The target was the bacterial addiction module toxin RelE.

Target sequence: MWTVKILDDAVEAEIRALPEDLRARLGRAIDLIETEGLDRLPRDLVRHLEGKLWELRIQARSGISRAIYVTANRKLVIVVRVFVKKTQKTPTKELAIARRRAKDIE

Starting binder sequence: MRELLDESEKRYNEAVKKYGSGEELSPEAKHKIREAAGEIFEIAHELAAKNDKSADIFYELIDVAAINAERAFELIDELRKILEEVE

Computed backbone of the complex, before any changes:
């Protein structure tokens, strides 16, 4: 059984700030991970970034959002950064934020 | 982790022997095969932290596990090689 956790209140606020269509699709992706696991996600939904950092790419009419996560103890996904992306590549500053937030996760 | 990978591959092989492999398999058969490969997917995802090639293995293994067992076994062999390099 997979569990998805949101790291802290800062990340929760980032999710709440998403346009509603992106937030709803992110919620659906989280539900799918918890019931079916990471392997049931569409291939283009999950992308490795660096080290422990991975991202979910959520697309809707409002645009594209990214939810950067790490895994801990294999069946635990921790979302550490959520943002709306205007480019195809994850900006360097977003990776730095996610890396810093993830450093305390073993 | 090498032992876990070896045990996981045995479970995957047993599922392939029981259900077969191919795009024509029923959705239920494909699901059972993918479930049997689940720990291998998890190992590939985890090893990406140490070698980016393991992320590519993760993506492709998910695509082929139920439909092309021969390719899946090749990917598992590559994953084992990566595991030896990082351990």
């Amino acid at each position: 059984m997979w569990t998805v956790k949101i790291l802290d209140d800062a990340v929760e606020a980032e999710i709440r700030a998403l346009p509603e269509d992106l937030r709803a699709r992110l919620g659906r992706a989280i539900d799918l991970i918890e019931t079916e696991g990471l392997d049931r996600l569409p291939r283009d939904l999950v992308r490795h970034l660096e080290g422990k950092l991975w991202e979910l790419r959520i697309q809707a009419r409002s645009g594209i959002s990214r939810a950067i996560y790490v895994t801990a103890n294999r069946k635990l996904v921790i979302v550490v950064r959520v943002f709306v992306k205007k480019t195809q590549k994850t900006p360097t500053k977003e990776l730095a934020i996610a890396r810093r937030r993830a450093k305390d996760i073993e | 982790m090498r032992e876990l990978l070896d045990e996981s591959e045995k479970r995957y092989n047993e599922a392939v022997k029981k259900y077969g492999s191919g795009e024509e398999l029923s959705p239920e058969a494909k699901h059972k095969i993918r479930e049997a490969a689940g720990e291998i997917f998890e190992i590939a995802h985890e090893l990406a932290a140490k070698n980016d090639k393991s992320a590519d293995i993760f993506y492709e293994l998910i695509d082929v596990a139920a439909i092309n067992a021969e390719r899946a076994f090749e990917l598992i062999d590559e994953l084992r090689k990566i595991l030896e390099e990082v351990e």

All structures and mutation effects described here came from computation, and none was measured by experiment.

The first mutant carried Y59A, in helix 3 of the binder. Y59 had rested against the target's W54 and hydrogen-bonded to the backbone of its H48. In silico, the mutation greatly lowered affinity for the target. No reliable bound arrangement emerged, probably because a methyl group could not cover the surface that the ring had occupied. The starting design remained the parent.

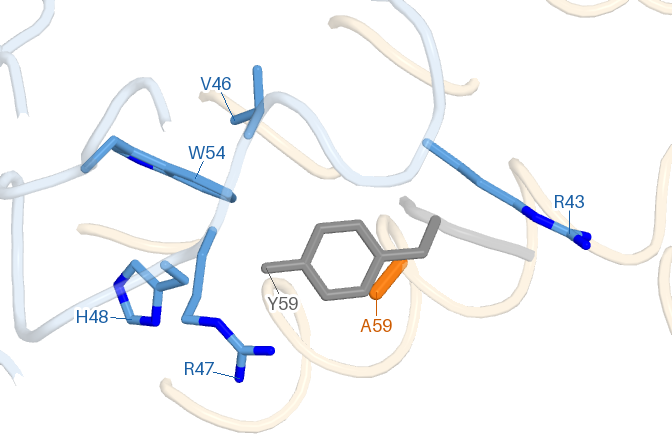
Y59A near target R43, V46, H48 and W54, with the old side chain in gray, the new one in orange and target residues in blue. The close-ups each come from a single predicted structure, whose polar contacts are dashed; the text counts only contacts that most of the models share.

The next mutant combined E46L in helix 2 with Y59F. E46 had only grazed target R74, while Y59 had engaged target H48 and W54. With both mutations, predicted affinity increased, and this mutant became the parent. L46 lay against target T71, and F59 against target R43, V46 and W54. Binder E42 traded its salt bridge with target K75 for a bond to that residue's backbone and added contact with target R74, while binder D52 met target H48. Added nonpolar contact may explain the gain, though this comparison could not apportion it between the mutations.

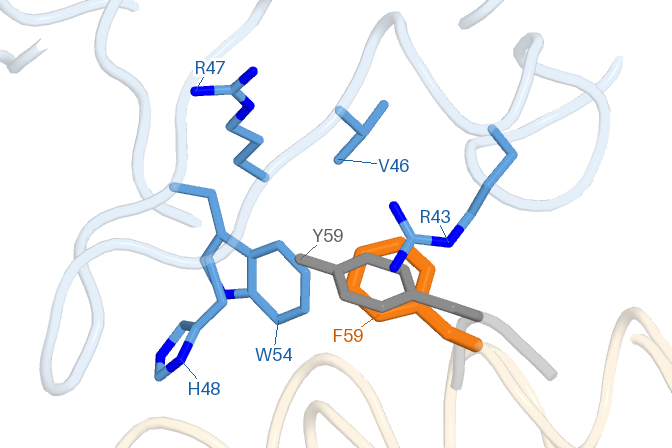
Y59F beside target R43, V46, H48 and W54.

E42F in helix 2 was then paired with F59Y. E42 had touched target W2, R74 and K75, forming a salt bridge to the arginine and a hydrogen bond to the lysine's backbone. F59 had covered target R43, V46 and W54. When both were replaced, the binder was predicted to bind far worse, and it could not be placed with confidence. Since tyrosine 59 had been accommodated in the starting design, losing the glutamate was the likelier cause, although E42F was not tested alone.

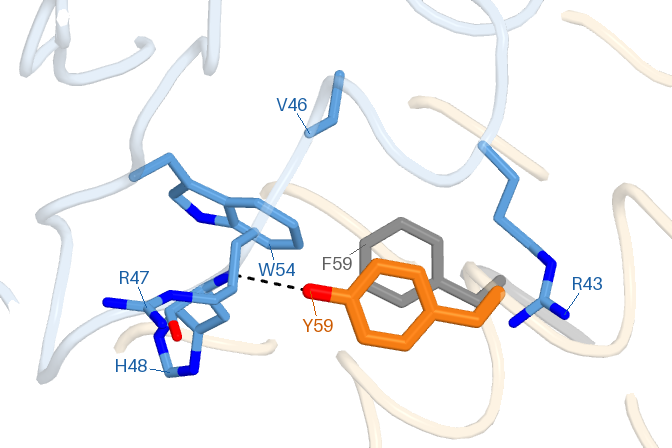
F59Y beside target R43, V46, H48 and W54.

F58L changed a helix 3 residue that had leaned on target L38 and W54. The mutation made modelled binding much weaker and left no dependable complex. Leucine is also hydrophobic, so the position seemed to need the size or flat face of an aromatic ring.

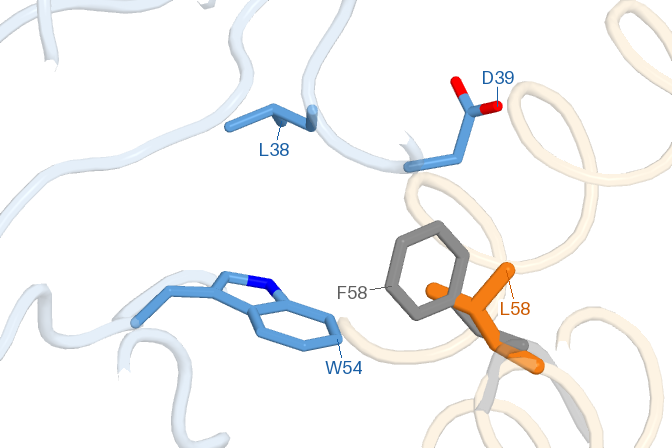
F58L with target L38, D39 and W54.

H31D and A48H were made together in helix 2. H31 had brushed target R40, and A48 had sat against target H48 and W54. In silico, the pair sharply lowered affinity, and no convincing binding mode was found. A histidine may have been too bulky for the space that alanine filled, but the new aspartate could also have contributed.

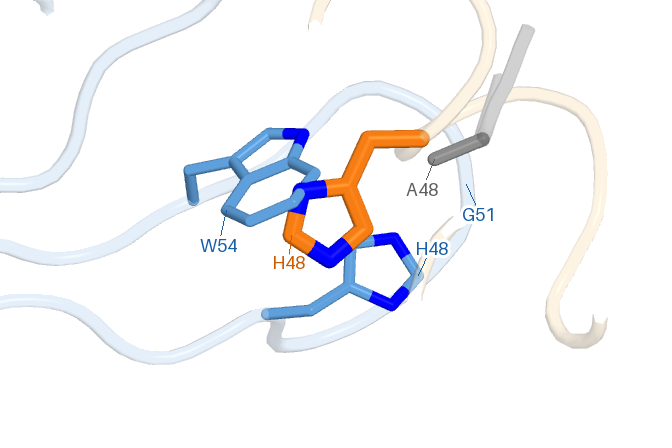
A48H, laid onto the parent's pose, with target H48, G51 and W54.

A49Q lengthened a helix 2 side chain that had touched target K52. With this mutation, expected affinity decreased. Q49 still met that lysine, binder L46 reached target N73, and binder E42 exchanged its hydrogen bond to the target's K75 backbone for a salt bridge. These shifts did not clearly explain the loss, although restraining a flexible polar side chain without giving it a new partner may have been costly.

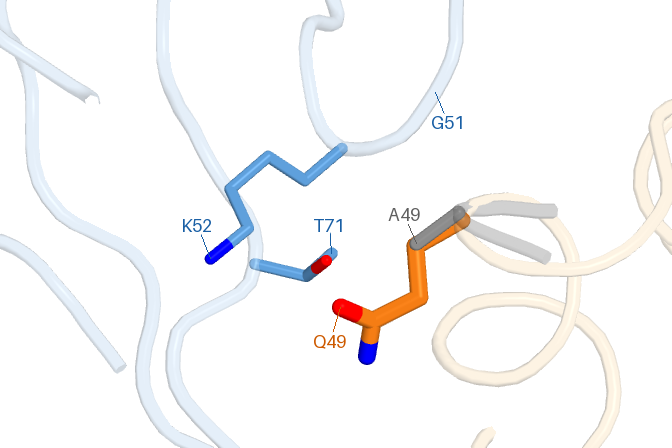
A49Q with target G51, K52 and T71.

E39D shortened an acidic side chain in binder helix 2 that had formed a salt bridge with target R74. Once it was made, the binder was predicted to bind better, and the mutant became the parent. The binder's new D39 paired with both R74 and K75 of the target, while binder F58 lost contact with target L38. The shorter side chain probably held its charge in a better place to serve both basic residues of that loop.

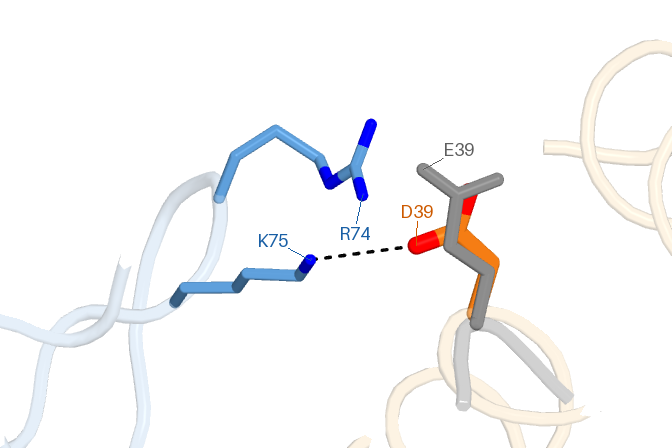
Binder mutation E39D with target R74 and K75.

F41E replaced a helix 2 ring that had lain against the target's own D39, a helical residue. The mutation made predicted binding far weaker. E41 still touched that aspartate, which brought two negative charges close together. Their repulsion, along with the loss of the ring, probably outweighed the new contacts of binder F58 with target D39 and binder D63 with target R43.

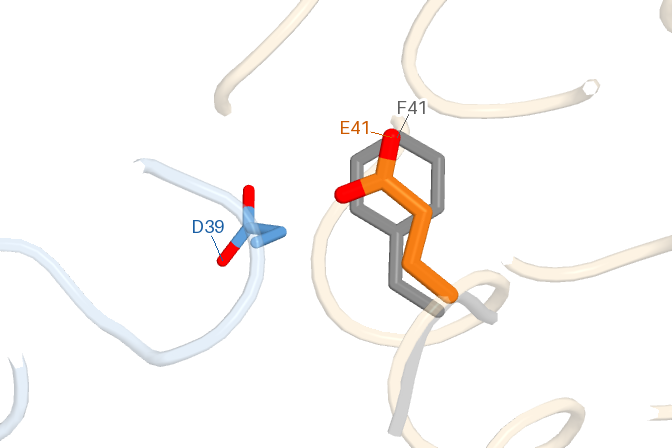
F41E next to target D39.

F59L altered the helix 3 position that, in this parent, contacted target V46 and W54. In silico, it lowered affinity. L59 left both residues for target R43, touching it and hydrogen-bonding to it through the backbone. Binder F58 and D63 gained some packing, but target R74 lost its salt bridges to binder D39 and E42 and its contact with binder L4. Without a ring at 59 against the tryptophan, the binder may have shifted enough to disturb the distant charged patch.

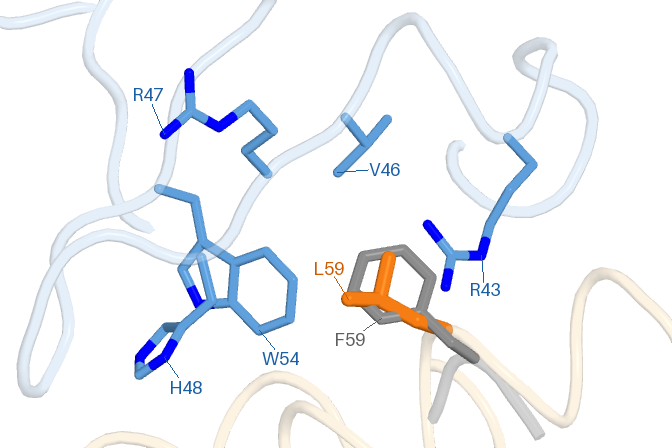
F59L among target R43, V46, H48 and W54.

I62R put a positive charge in helix 3, where isoleucine had packed against target D39. With arginine there, computed affinity decreased steeply. R62 kept the contact and hydrogen-bonded to the backbones of target D39 and L41, but formed no salt bridge. Despite small gains elsewhere, target R74 again lost binder L4, D39 and E42 as partners. Accommodating the long, charged side chain probably displaced the binder, so an acid on the target was not sufficient reason to set a base opposite it.

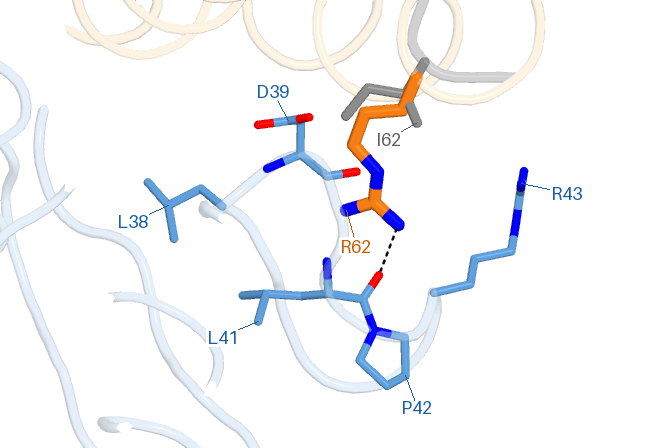
I62R with target L38, D39, L41 and R43.

F59Y was next made alone, adding a hydroxyl to the ring that had contacted target V46 and W54. When this was done, the binder was expected to bind worse. Y59 touched target R43 and W54 and hydrogen-bonded to the backbones of target V46 and H48, while binder D52 lost contact with that histidine. The new bonds may not have repaid the cost of taking the hydroxyl out of water. This suggested that Y59F had contributed to the earlier gain alongside E46L.

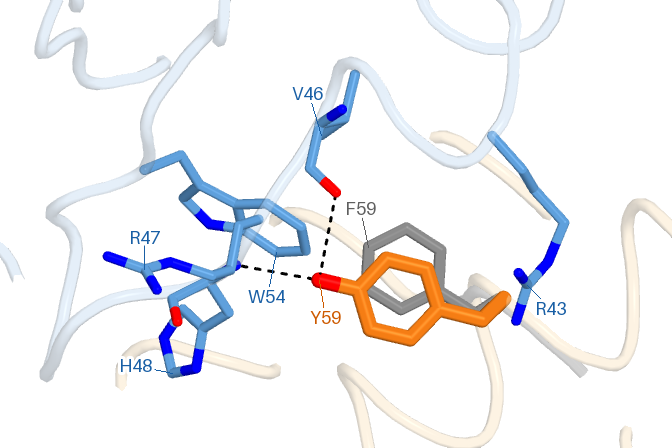
F59Y among target R43, V46, H48 and W54.

G38A added a methyl group at a helix 2 position that had no consistent contact with the target. The mutation made predicted binding stronger and was carried into the parent. A38 had no consistent contact either, and binder D52 lost its packing on target H48, so the interface did not explain the gain. Alanine favors helices much more than glycine does, and it may have steadied the helix bearing binder F41, E42 and H45.

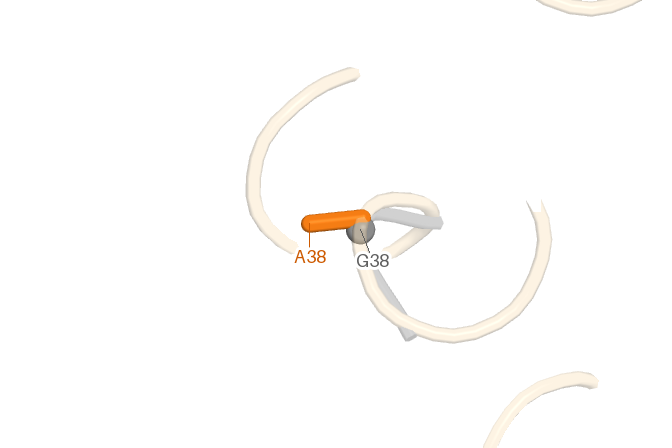
G38A in the binder, with no target residue near enough to be drawn.

D52N removed the charge from a helix 3 residue that had only skimmed target H48 and G51. In silico, it left affinity about the same, and the parent was retained. N52 settled more closely against target H48, but this marginal position seemed indifferent to the choice between acid and amide.

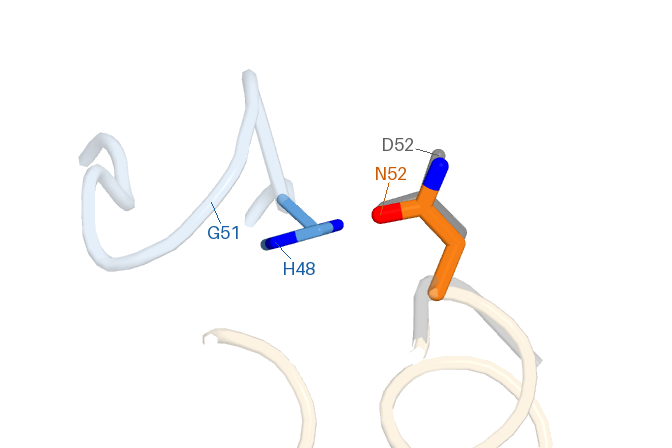
D52N with target H48 and G51.

H45M changed a helix 2 residue that had nestled among target L38, W54, Y69 and T71, hydrogen-bonding to the latter two. With methionine in its place, predicted affinity fell a long way. M45 touched target W2, L38, W54 and T71 but made neither hydrogen bond. Binder D39 also lost its salt bridge to target K75, although binder L46 and D52 gained contacts. The site probably needed histidine's ability to fill the space while also satisfying the target's hydroxyl groups.

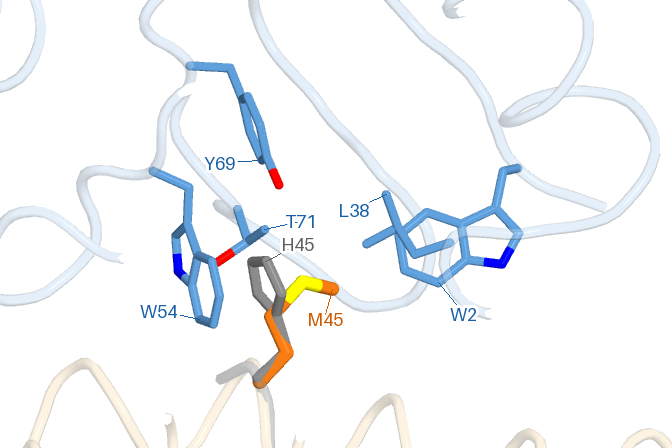
H45M surrounded by target W2, L38, W54, Y69 and T71.

F41L put an aliphatic side chain where the binder's ring had covered target D39. When it was made, the binder was modelled to bind much worse. L41 still touched the aspartate and binder D52 regained target H48, but binder L46 came away from target T71. Since uncharged leucine fared badly, as glutamate had, the broad phenyl ring itself probably mattered, beyond the avoidance of charge repulsion.

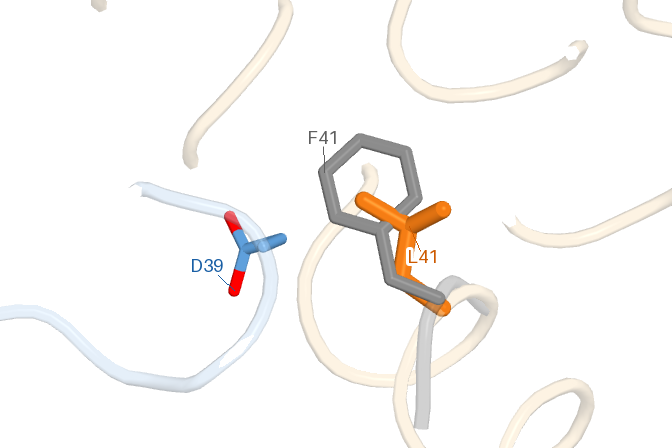
F41L next to target D39.

F59E introduced an acid where phenylalanine had lain across target R43, V46 and W54. The mutation made computed binding far weaker. E59 had only glancing contact with target R47, H48 and W54, and formed no salt bridge with either nearby arginine. As the alanine mutant had suggested, this patch seemed to require a large nonpolar surface, despite the positive charges around it.

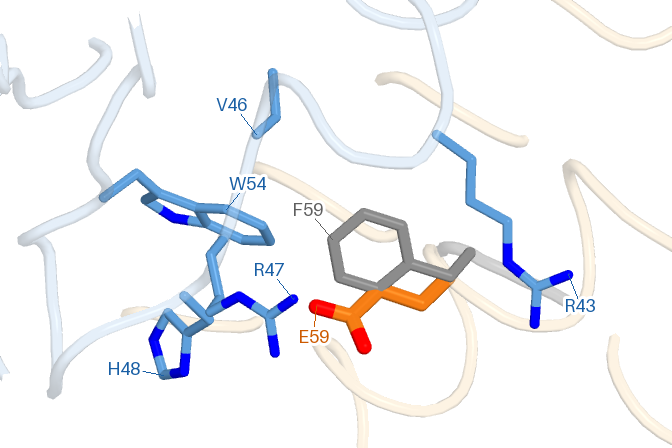
F59E with target R43, V46, R47, H48 and W54.

F58Y added a hydroxyl to the neighboring helix 3 ring, which had rested on target W54. In silico, it raised affinity, and the mutant became the parent. Y58 kept the tryptophan contact, and binder D52 returned to target H48. No hydrogen bond from the hydroxyl to the target appeared, so the reason remained uncertain. Tyrosine may have preserved the aromatic packing that leucine lacked while better suiting a partly exposed position.

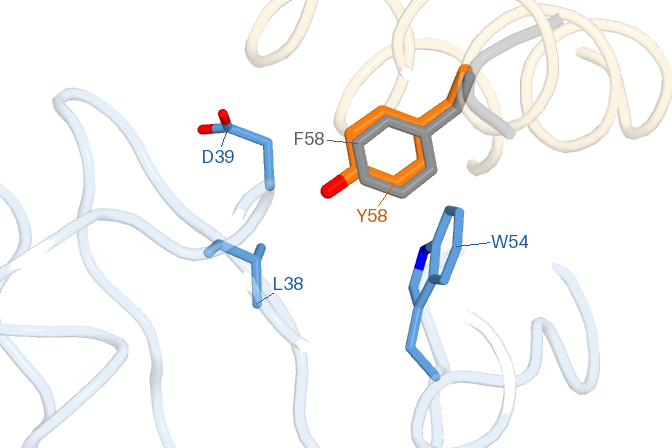
F58Y with target L38, D39 and W54.

E42Q was combined with Y58F. E42 had contacted target W2, R74 and K75, with a salt bridge to the arginine and a bond to the lysine's backbone, and Y58 had touched target W54. With both mutations, expected affinity decreased greatly. Q42 still met target W2 and K75 but lost the arginine and the hydrogen bond, whereas F58 stayed on the tryptophan. The missing charge was a plausible cause, but Y58F also undid a favorable mutation, so the loss could not be assigned to E42Q alone.

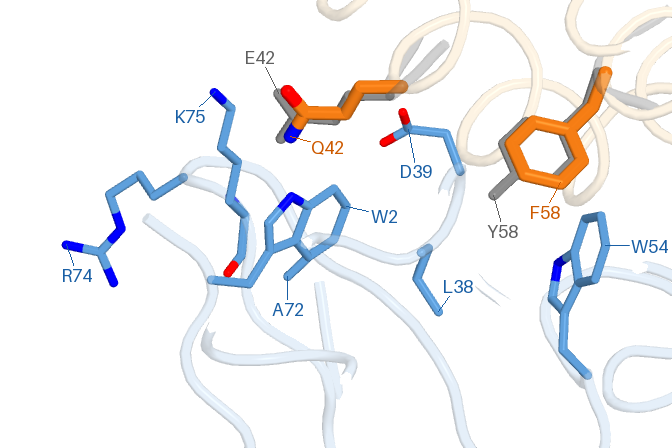
E42Q and Y58F with target W2, L38, W54, R74 and K75.

The best design overall carried G38A, E39D, E46L, F58Y and Y59F. It had a confidently modelled interface and was predicted to bind far better than the starting design.

Final binder sequence: MRELLDESEKRYNEAVKKYGSGEELSPEAKHKIREAAADIFEIAHLLAAKNDKSADIYFELIDVAAINAERAFELIDELRKILEEVE

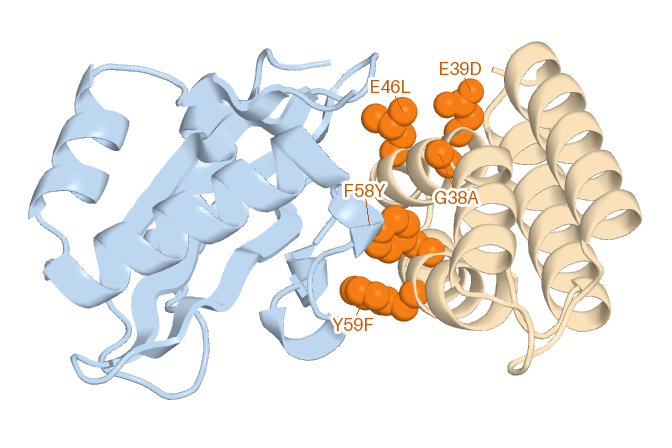
The whole final complex, with the target in pale blue, the binder in pale orange and the side chains that differ from the start as orange spheres.

Taken together, the predictions favored a binder whose helices 2 and 3 enclosed target W54. That called for aromatic rings at binder positions 58 and 59, with tyrosine best at 58 and phenylalanine best at 59, while alanines at 48 and 55 lay close against the same tryptophan. Binder H45 supplied both packing and hydrogen bonds to target Y69 and T71, and binder L46 covered target T71 and A72. The target's R74 and K75 loop was best met by acids, aspartate at binder position 39 and glutamate at 42. Target D39, despite its charge, was best covered by the nonpolar F41 and I62, and target R43 paired with binder D63. Alanine was preferred to glycine at binder position 38 and to glutamine at 49.

The predictions argued against replacing the binder's rings at 41, 58 or 59 with leucine, placing an acid at 41 or 59 or an arginine at 62, and giving up the hydrogen bonds at 45. Less certainly, because the evidence came from double mutants, they also disfavored adding bulk at 48 or removing the charge at 42.